# Side-chain edits in a minibinder against an anaerobic dehydrogenase

The target was a protein annotated as an anaerobic dehydrogenase from the FCB group, possibly a single domain of it. The site comprised several strands, their neighbouring loops and a short helical stretch.

Target sequence: MNVFAEVEDHPGYYIFKCPGCGLAHYVNTNPEFGIVWQFNGNLVKPTISPSLFVNASGLNPTTPKCHSFIKEGKIEFLNDCTHELAGKIIDLTEI

Starting binder, a helical protein of 91 residues: QSVDEIAFRRIVDAQREIRGAKDPDAAKQVLQETAEKLRRELGPDLSVEEIVKAVEALVERAKNDIELLRDAVDQILTLFADRILEKRRRR

The two are predicted to dock like this:
Amino acid sequence: MNVFAEVEDHPGYYIFKCPGCGLAHYVNTNPEFGIVWQFNGNLVKPTISPSLFVNASGLNPTTPKCHSFIKEGKIEFLNDCTHELAGKIIDLTEI
Amino acid sequence: QSVDEIAFRRIVDAQREIRGAKDPDAAKQVLQETAEKLRRELGPDLSVEEIVKAVEALVERAKNDIELLRDAVDQILTLFADRILEKRRRR
Repeated sequence: MNVFAEVEDHPGYYIFKCPGCGLAHYVNTNPEFGIVWQFNGNLVKPTISPSLFVNASGLNPTTPKCHSFIKEGKIEFLNDCTHELAGKIIDLTEI
Repeated sequence: QSVDEIAFRRIVDAQREIRGAKDPDAAKQVLQETAEKLRRELGPDLSVEEIVKAVEALVERAKNDIELLRDAVDQILTLFADRILEKRRRR
């Protein structure tokens, strides 16, 4: 089943559930909407490039810093995450 | 379209526009105009007011740092991506 979902009326703009943050994160592949990631087009086992770094600045005190790679439907959290899954590799779940 | 999807579209527009801002005042103007559009277009919906308050709080925390002002949009998008995903699961 799909782990990425395309946002309605936003072709190429995807969201997924992050197991580390417990929040959704976005990945955009359409230059009309902003910064573009490379994406293998596979909604079941996505691979994107480059990494994601959500709340990198710490500006939002209510959410963790979340730094990750997504490859083949797995999310690899780097050690600079401030949530419990820092340094772990987790399977993304159905959306 | 739901309130959350319309709001998400406005915030995605803001993300694109804020990347073109040359200084912190221009970036703040993008965010202030986005908040005004949300209030005007979506009316007195409590979830719209929550969005606008989140925008205003992050702008205040970002002060005059243009990179932090850009991050503010990204954080707001994260919050609303989760709301869209949550509503999708309930259907």

All structures and binding effects described here were computed, and none was measured experimentally. Each trial edited the best design so far, termed the reference, and edits were carried forward only where stated. Residues belong to the binder unless assigned to the target.

## Trial 1

Alanine 72 was changed to glutamate and leucine 85 to phenylalanine. Ala72 had grazed target Leu59, while Leu85 lay against target Ile15, Lys17, Ala24 and Ile95. Following these edits, predicted binding was greatly reduced. No reliable complex emerged, so charge near a leucine and crowding by the ring remained untested explanations.

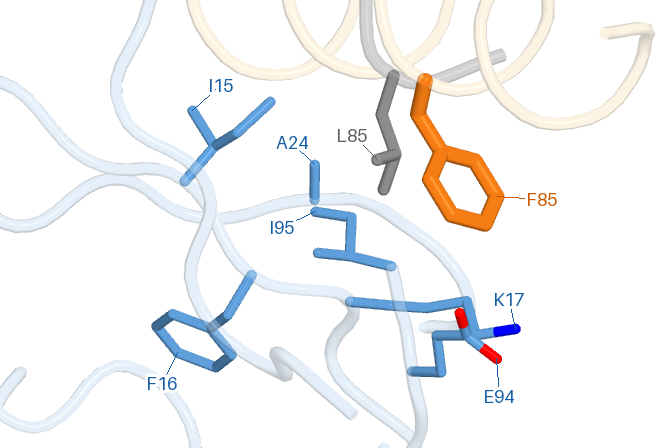
Leucine 85 to phenylalanine near target Ile15, Lys17, Ala24 and Ile95, with the old side chain gray, the new one orange and target residues blue. Each close-up shows one of several predicted models, with close polar atoms joined by dashes; only those that persist from model to model count as bonds in the text.

## Trial 2

Glutamine 1, hydrogen-bonded to target Asp9, was changed to histidine. Computed affinity stayed close to that of the reference. His1 only brushed target Glu8 and Asp9, suggesting that the terminal hydrogen bond contributed little.

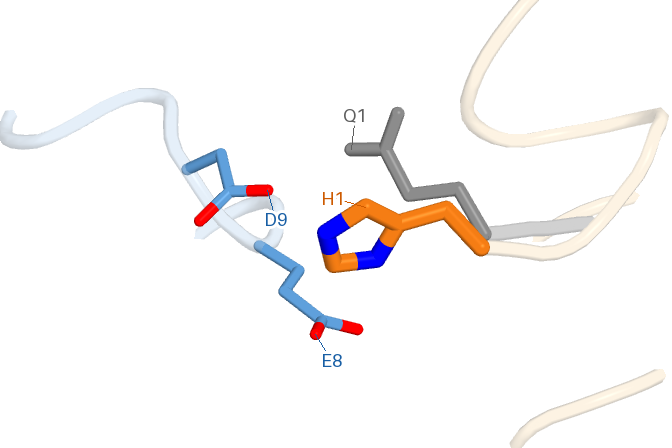
Glutamine 1 to histidine near target Glu8 and Asp9.

## Trial 3

Arginine 61 was changed to methionine and arginine 88 to valine. Arg61 had touched target Pro61 and hydrogen-bonded to the backbone of target Leu59; Arg88 rested on target Ala5. Modelled binding was down against the reference. Met61 touched the same residues but could not supply the hydrogen bond, Val88 made no lasting contact, and the Asp82 salt bridge to target Lys17 disappeared. Either edit could have been responsible.

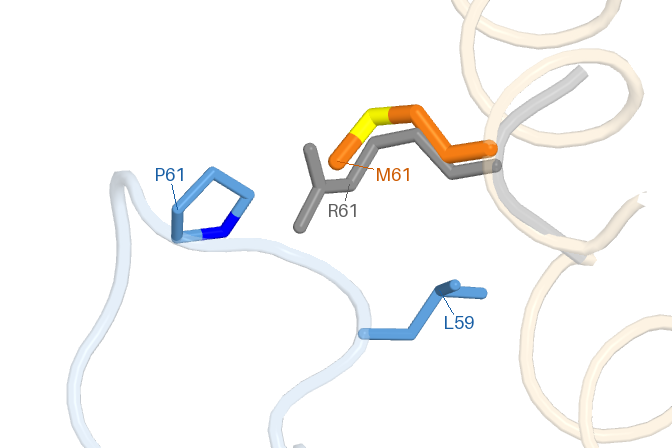
Arginine 61 to methionine near target Leu59 and Pro61.

## Trial 4

Alanine 81, lightly touching target Ile15 and Ala24, was changed to tyrosine, and arginine 88, beside target Ala5, to aspartate. The variant was predicted to bind less strongly than the reference. Tyr81 reached target Tyr13 and Ile15, but Asp88 was disengaged, and Gln75, Asp82 and Arg89 lost polar contacts. The bulky ring may have displaced helix 4, although the charge reversal could also have mattered.

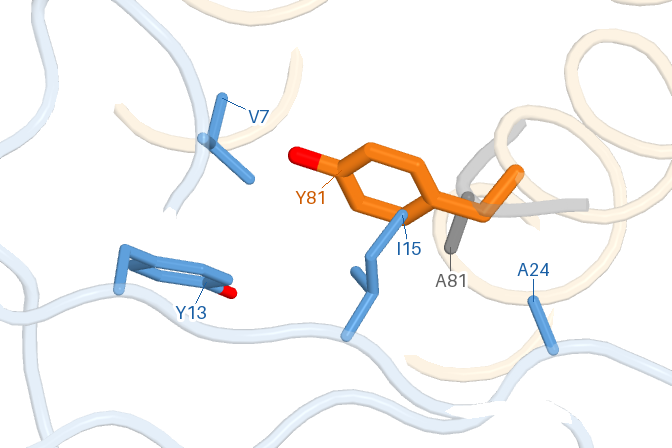
Alanine 81 to tyrosine near target Tyr13, Ile15 and Ala24.

## Trial 5

Glutamate 5 was changed to glutamine and aspartate 71 to serine. Glu5 had sat near the like-charged target Glu8, and Asp71 hydrogen-bonded to target Ser57. Following these edits, predicted binding was essentially unaltered. Gln5 hydrogen-bonded to target Glu8 and Asp9, whereas Ser71 lost its bond to target Ser57. A gain and a loss may have cancelled.

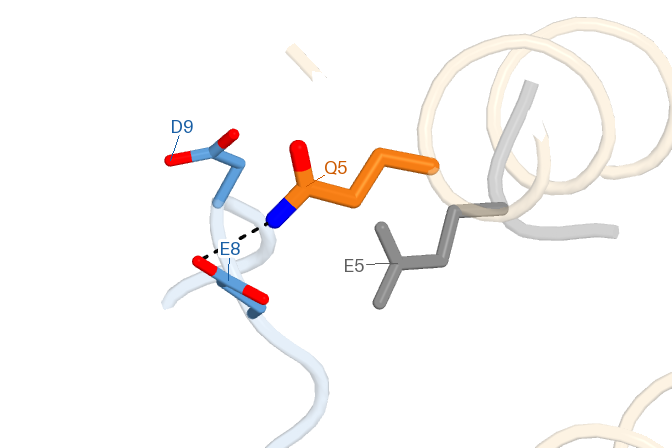
Glutamate 5 to glutamine near target Glu8 and Asp9.

## Trial 6

Glutamine 75 was changed to asparagine and leucine 85 to isoleucine. Gln75 had touched target Asn55 and hydrogen-bonded to target Asn60 and Thr63; Leu85 occupied the patch around target Ile15. Computed affinity decreased relative to the reference. The shorter Asn75 still touched target Asn60 but lost its hydrogen bonds. Ile85 kept the leucine's partners and added target Phe16, while Asp82 lost its bond to the backbone of target Ala24. Both edits were plausible causes.

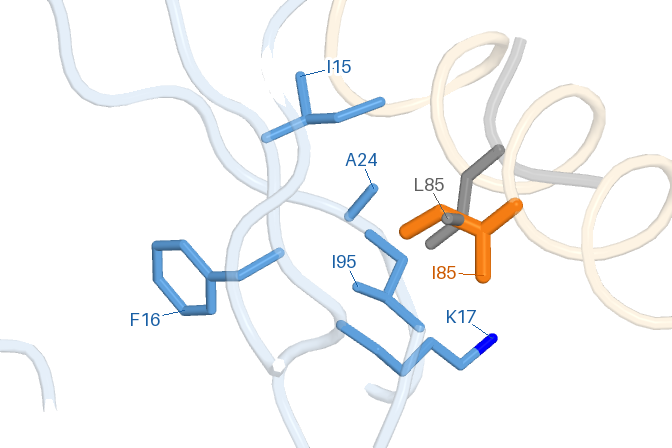
Leucine 85 to isoleucine near target Ile15, Phe16, Lys17, Ala24 and Ile95.

## Trial 7

Arginine 9, lying against target His10, was changed to serine, and alanine 54, which had no consistent target contact, to lysine. Modelled binding was up against the reference, and both edits were carried forward. Ser9 scarcely met target His10, while Lys54 hydrogen-bonded to target Asn60 and Thr62. The long lysine plausibly bridged a gap from helix 3 to this polar loop, but neither edit was tested alone.

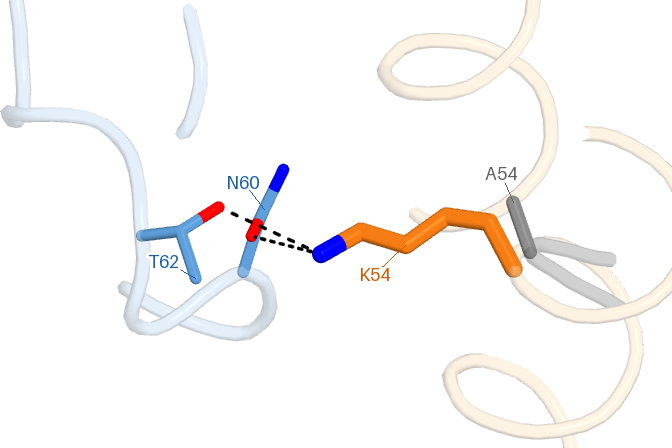
Alanine 54 to lysine near target Asn60 and Thr62.

## Trial 8

Glutamate 5, against target Glu8, was changed to lysine, and arginine 88, now just skimming target Ala5 and Glu6, to tryptophan. The variant was predicted to bind less strongly than the reference. Lys5 formed salt bridges with target Glu8 and Asp9, and Trp88 covered target Ala5, Val7 and Ile15. However, Asp82 and Glu86 lost their salt bridges to target Lys17, which may have outweighed the additions.

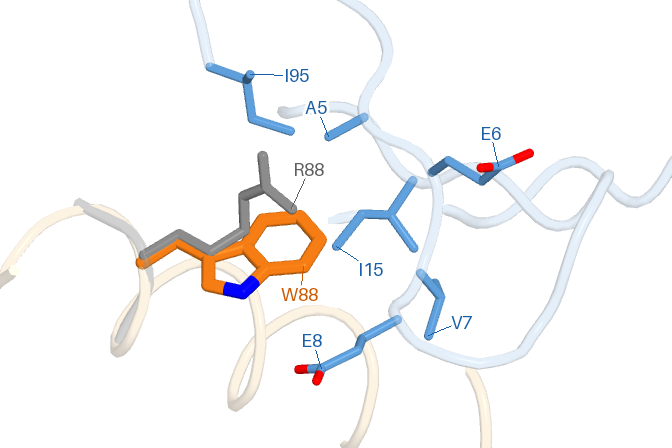
Arginine 88 to tryptophan near target Ala5, Val7 and Ile15.

## Trial 9

Glutamate 5, beside target Glu8, was changed to aspartate, and leucine 77, resting on target Tyr26, to glutamate. Following these edits, predicted binding was little changed. Asp5 faced another like charge, target Asp9. Glu77 stayed against target Tyr26 and hydrogen-bonded to target Tyr13, perhaps offsetting nonpolar contacts lost by Phe8 and Val12.

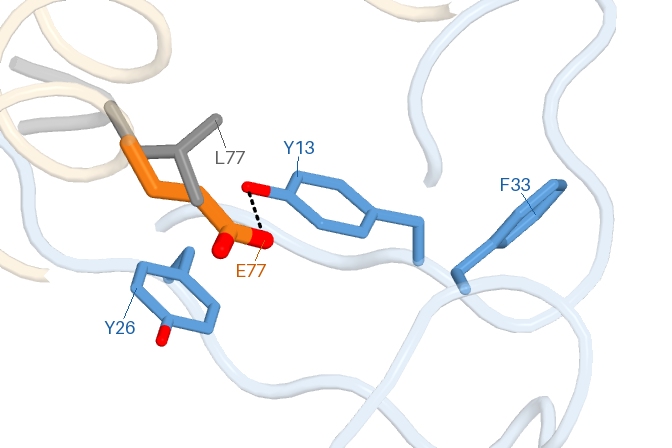
Leucine 77 to glutamate near target Tyr13, Tyr26 and Phe33.

## Trial 10

Valine 12, in contact with target Tyr13 and Phe33, was changed to alanine. Computed affinity was approximately maintained. Ala12 touched target His10 and Tyr13, and Gln15 gained a hydrogen bond to that tyrosine. Small rearrangements apparently compensated for the lost bulk.

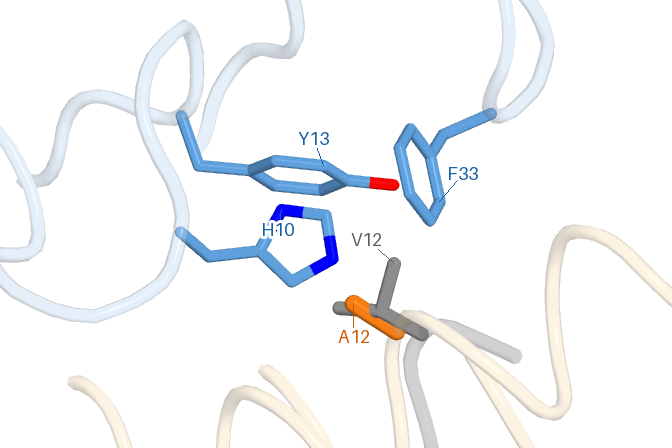
Valine 12 to alanine near target His10, Tyr13 and Phe33.

## Trial 11

Leucine 85, then touching target Ile15, Phe16, Lys17, Ala24 and Ile95, was changed to isoleucine alone. Modelled binding was down against the reference. Ile85 kept the same partners, so its contacts did not explain the result. Branching nearer the backbone may have shifted the fit, as Lys54 lost its hydrogen bond to target Thr62.

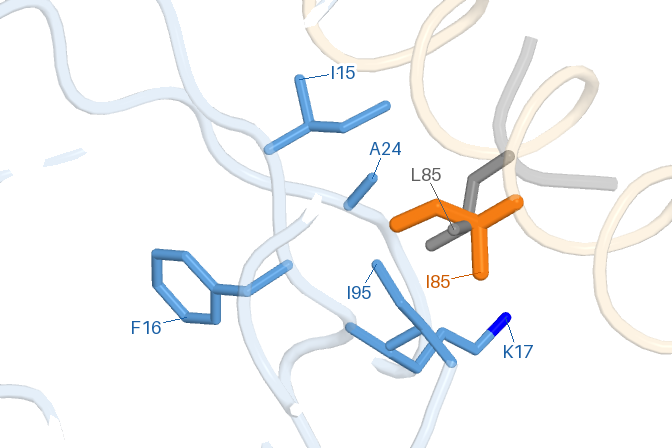
Leucine 85 to isoleucine near target Ile15, Phe16, Lys17, Ala24 and Ile95.

## Trial 12

Threonine 78 was changed to aspartate, together with leucine 85 to isoleucine. Thr78 had only grazed target Ala24, His25, Tyr26 and Val54, and Leu85 occupied the patch around target Ile15. The variant was predicted to bind more strongly than the reference, and both edits were carried forward.

Asp78 lay against target Ala24 and His25, hydrogen-bonding to that histidine and to the backbone of target Tyr26. Ile85 retained target Ile15, Phe16 and Ile95. Because isoleucine alone had been unfavorable, the gain probably came from the aspartate, whose carboxylate could accept hydrogen bonds from the target strand.

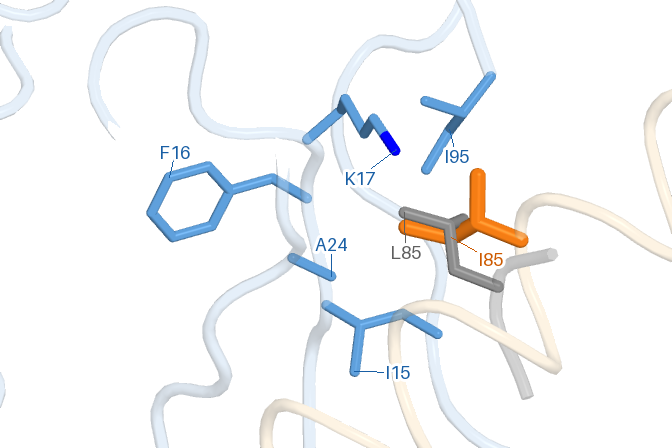
Leucine 85 to isoleucine near target Ile15, Phe16 and Ile95.

## Trial 13

Glutamate 5, still near the negative charge of target Glu8, was changed to serine. Following this edit, predicted binding was enhanced, and serine was carried forward. Ser5 hydrogen-bonded to target Asp9 and the backbone of target Glu8, and Ser2 also gained bonds to that glutamate. Relief of repulsion and a closer approach probably both helped. Glutamine and lysine had also removed the negative charge, without a net gain, but were longer and had accompanied other edits.

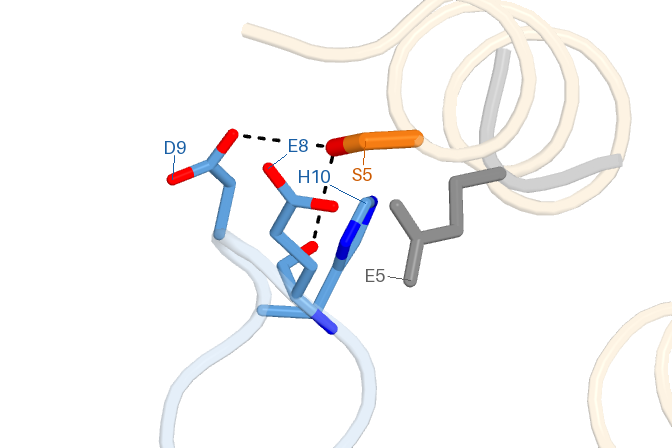
Glutamate 5 to serine near target Glu8, Asp9 and His10.

## Trial 14

Arginine 16 was changed to aspartate and glutamine 75 to asparagine. Arg16 had hydrogen-bonded to the backbone of target Glu32, and Gln75 to target Asn60 and Thr63. Computed affinity decreased sharply. Asp16, unable to donate the backbone bond, touched target Phe33 instead, and Asn75 kept only target Asn60. Shorter reach at either position could have contributed.

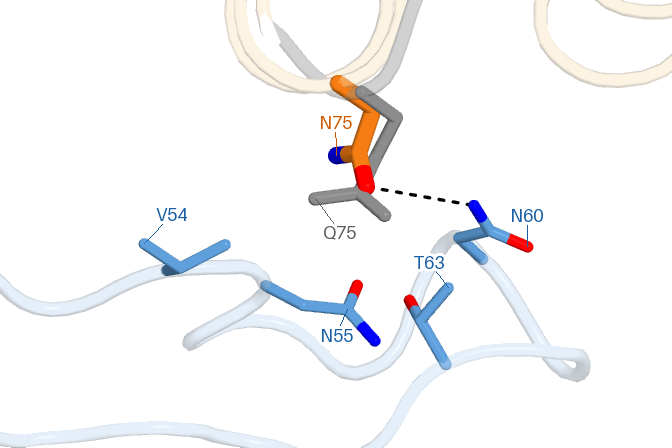
Glutamine 75 to asparagine near target Asn55, Asn60 and Thr63.

## Trial 15

Glutamine 1, against target Asp9, was changed to asparagine, and aspartate 71, hydrogen-bonded to target Ser57, to glutamate. Modelled binding was down against the reference. Asn1 made only glancing contact with target Glu8. Glu71 added backbone hydrogen bonds to target Asn55, Ala56 and Ser57, but Gln75 lost its bond to target Thr63. The longer acid may have disturbed its neighbour's fit.

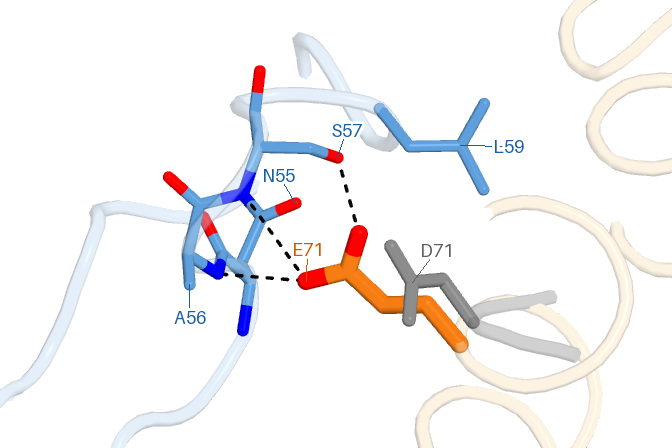
Aspartate 71 to glutamate near target Asn55, Ala56 and Ser57.

## Trial 16

Glutamine 75, which touched target Asn55 and hydrogen-bonded to target Asn60 and Thr63, was changed to asparagine alone. The variant was predicted to bind far less strongly than the reference. Asn75 hardly reached these partners, and Asp78 lost its bond to the backbone of target Tyr26. With the amide chemistry unchanged, the missing methylene was the likely cause.

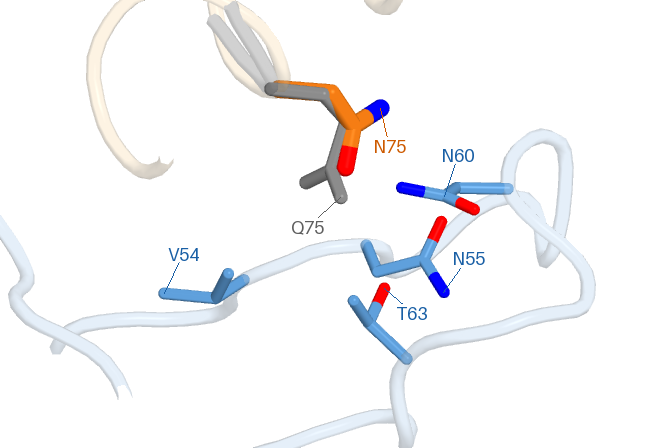
Glutamine 75 to asparagine near target Asn55, Asn60 and Thr63.

## Trial 17

Glutamine 15, hydrogen-bonded to target Tyr26, was changed to glutamate, and glutamine 75, bonded to target Asn60 and Thr63, to asparagine. Following these edits, predicted binding was greatly reduced. Glu15 left the tyrosine and skimmed target Phe33, Gly34 and Ile35, while Asn75 held only target Asn60. Asparagine alone had produced a large loss, so the effect of Glu15 remained unclear.

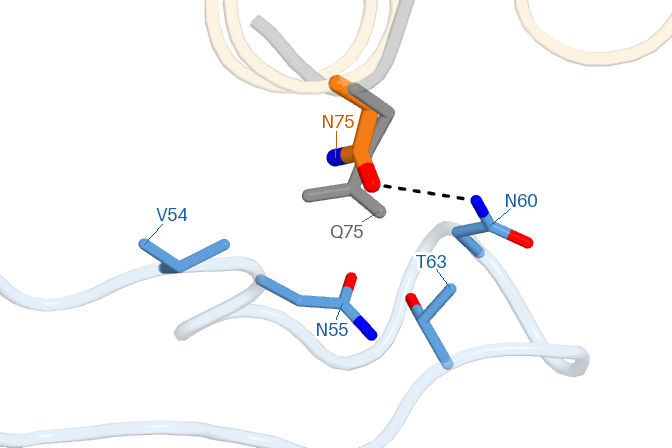
Glutamine 75 to asparagine near target Asn55, Asn60 and Thr63.

## Trial 18

Arginine 19, against target Ile35, was changed to leucine, and aspartate 71, bonded to target Ser57, to glutamate. Computed affinity fell steeply relative to the reference. Leu19 still touched target Ile35, and Glu71 added backbone bonds to target Ala56 and Ser57, but Gln1 and Ser2 lost contacts with target Asp9 and Glu8. The longer acid may have shifted the binder, although the contacts did not account for so large a loss.

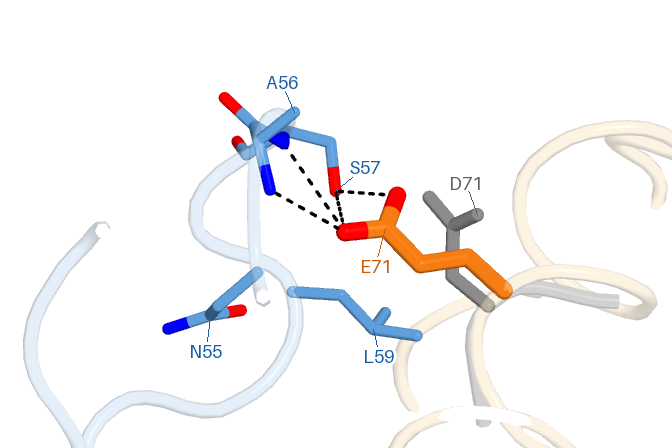
Aspartate 71 to glutamate near target Asn55, Ala56 and Ser57.

## Final design and target preferences

The best design came from trial 13 and carried Ser5, Ser9, Lys54, Asp78 and Ile85. It was predicted to bind far better than the starting binder, with a confidently modelled interface.

Final sequence: QSVDSIAFSRIVDAQREIRGAKDPDAAKQVLQETAEKLRRELGPDLSVEEIVKKVEALVERAKNDIELLRDAVDQILDLFADRIIEKRRRR

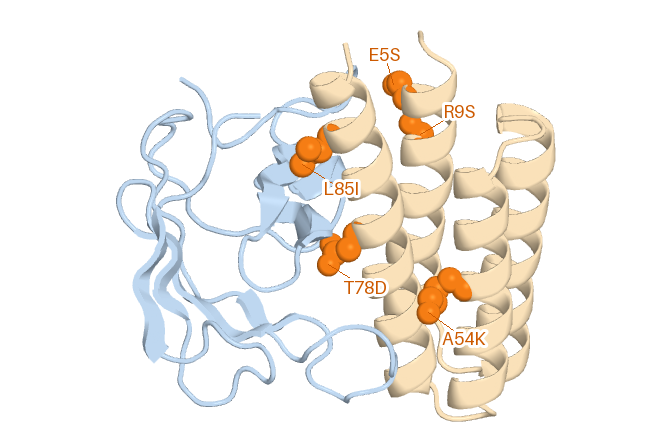
The final complex, with the target pale blue, the binder pale orange and side chains that differ from the start as orange spheres.

The predictions favored an interface built along helix 4: glutamine at 75, long enough to reach target Asn60 and Thr63; aspartate at 78, facing target His25 and the Tyr26 backbone; and an aliphatic residue at 85, against target Ile15 and Ile95. Isoleucine there succeeded only alongside Asp78. Asp82 and Glu86 paired with target Lys17. On helix 1, a small neutral hydroxyl at 5 suited target Glu8 and Asp9. On helix 3, Lys54, introduced with Ser9, reached the same target loop as Arg61. Positions 1, 12 and 77 tolerated the changes to histidine, alanine and glutamate, respectively.

The predictions most clearly disfavored shortening Gln75. Glutamate at 71, aromatic rings at 81, 85 or 88, and replacement of Arg16, Arg19, Arg61 or Arg88 also accompanied weaker predicted binding, though only in paired edits. New contacts often failed to help when existing hydrogen bonds or salt bridges were lost with them.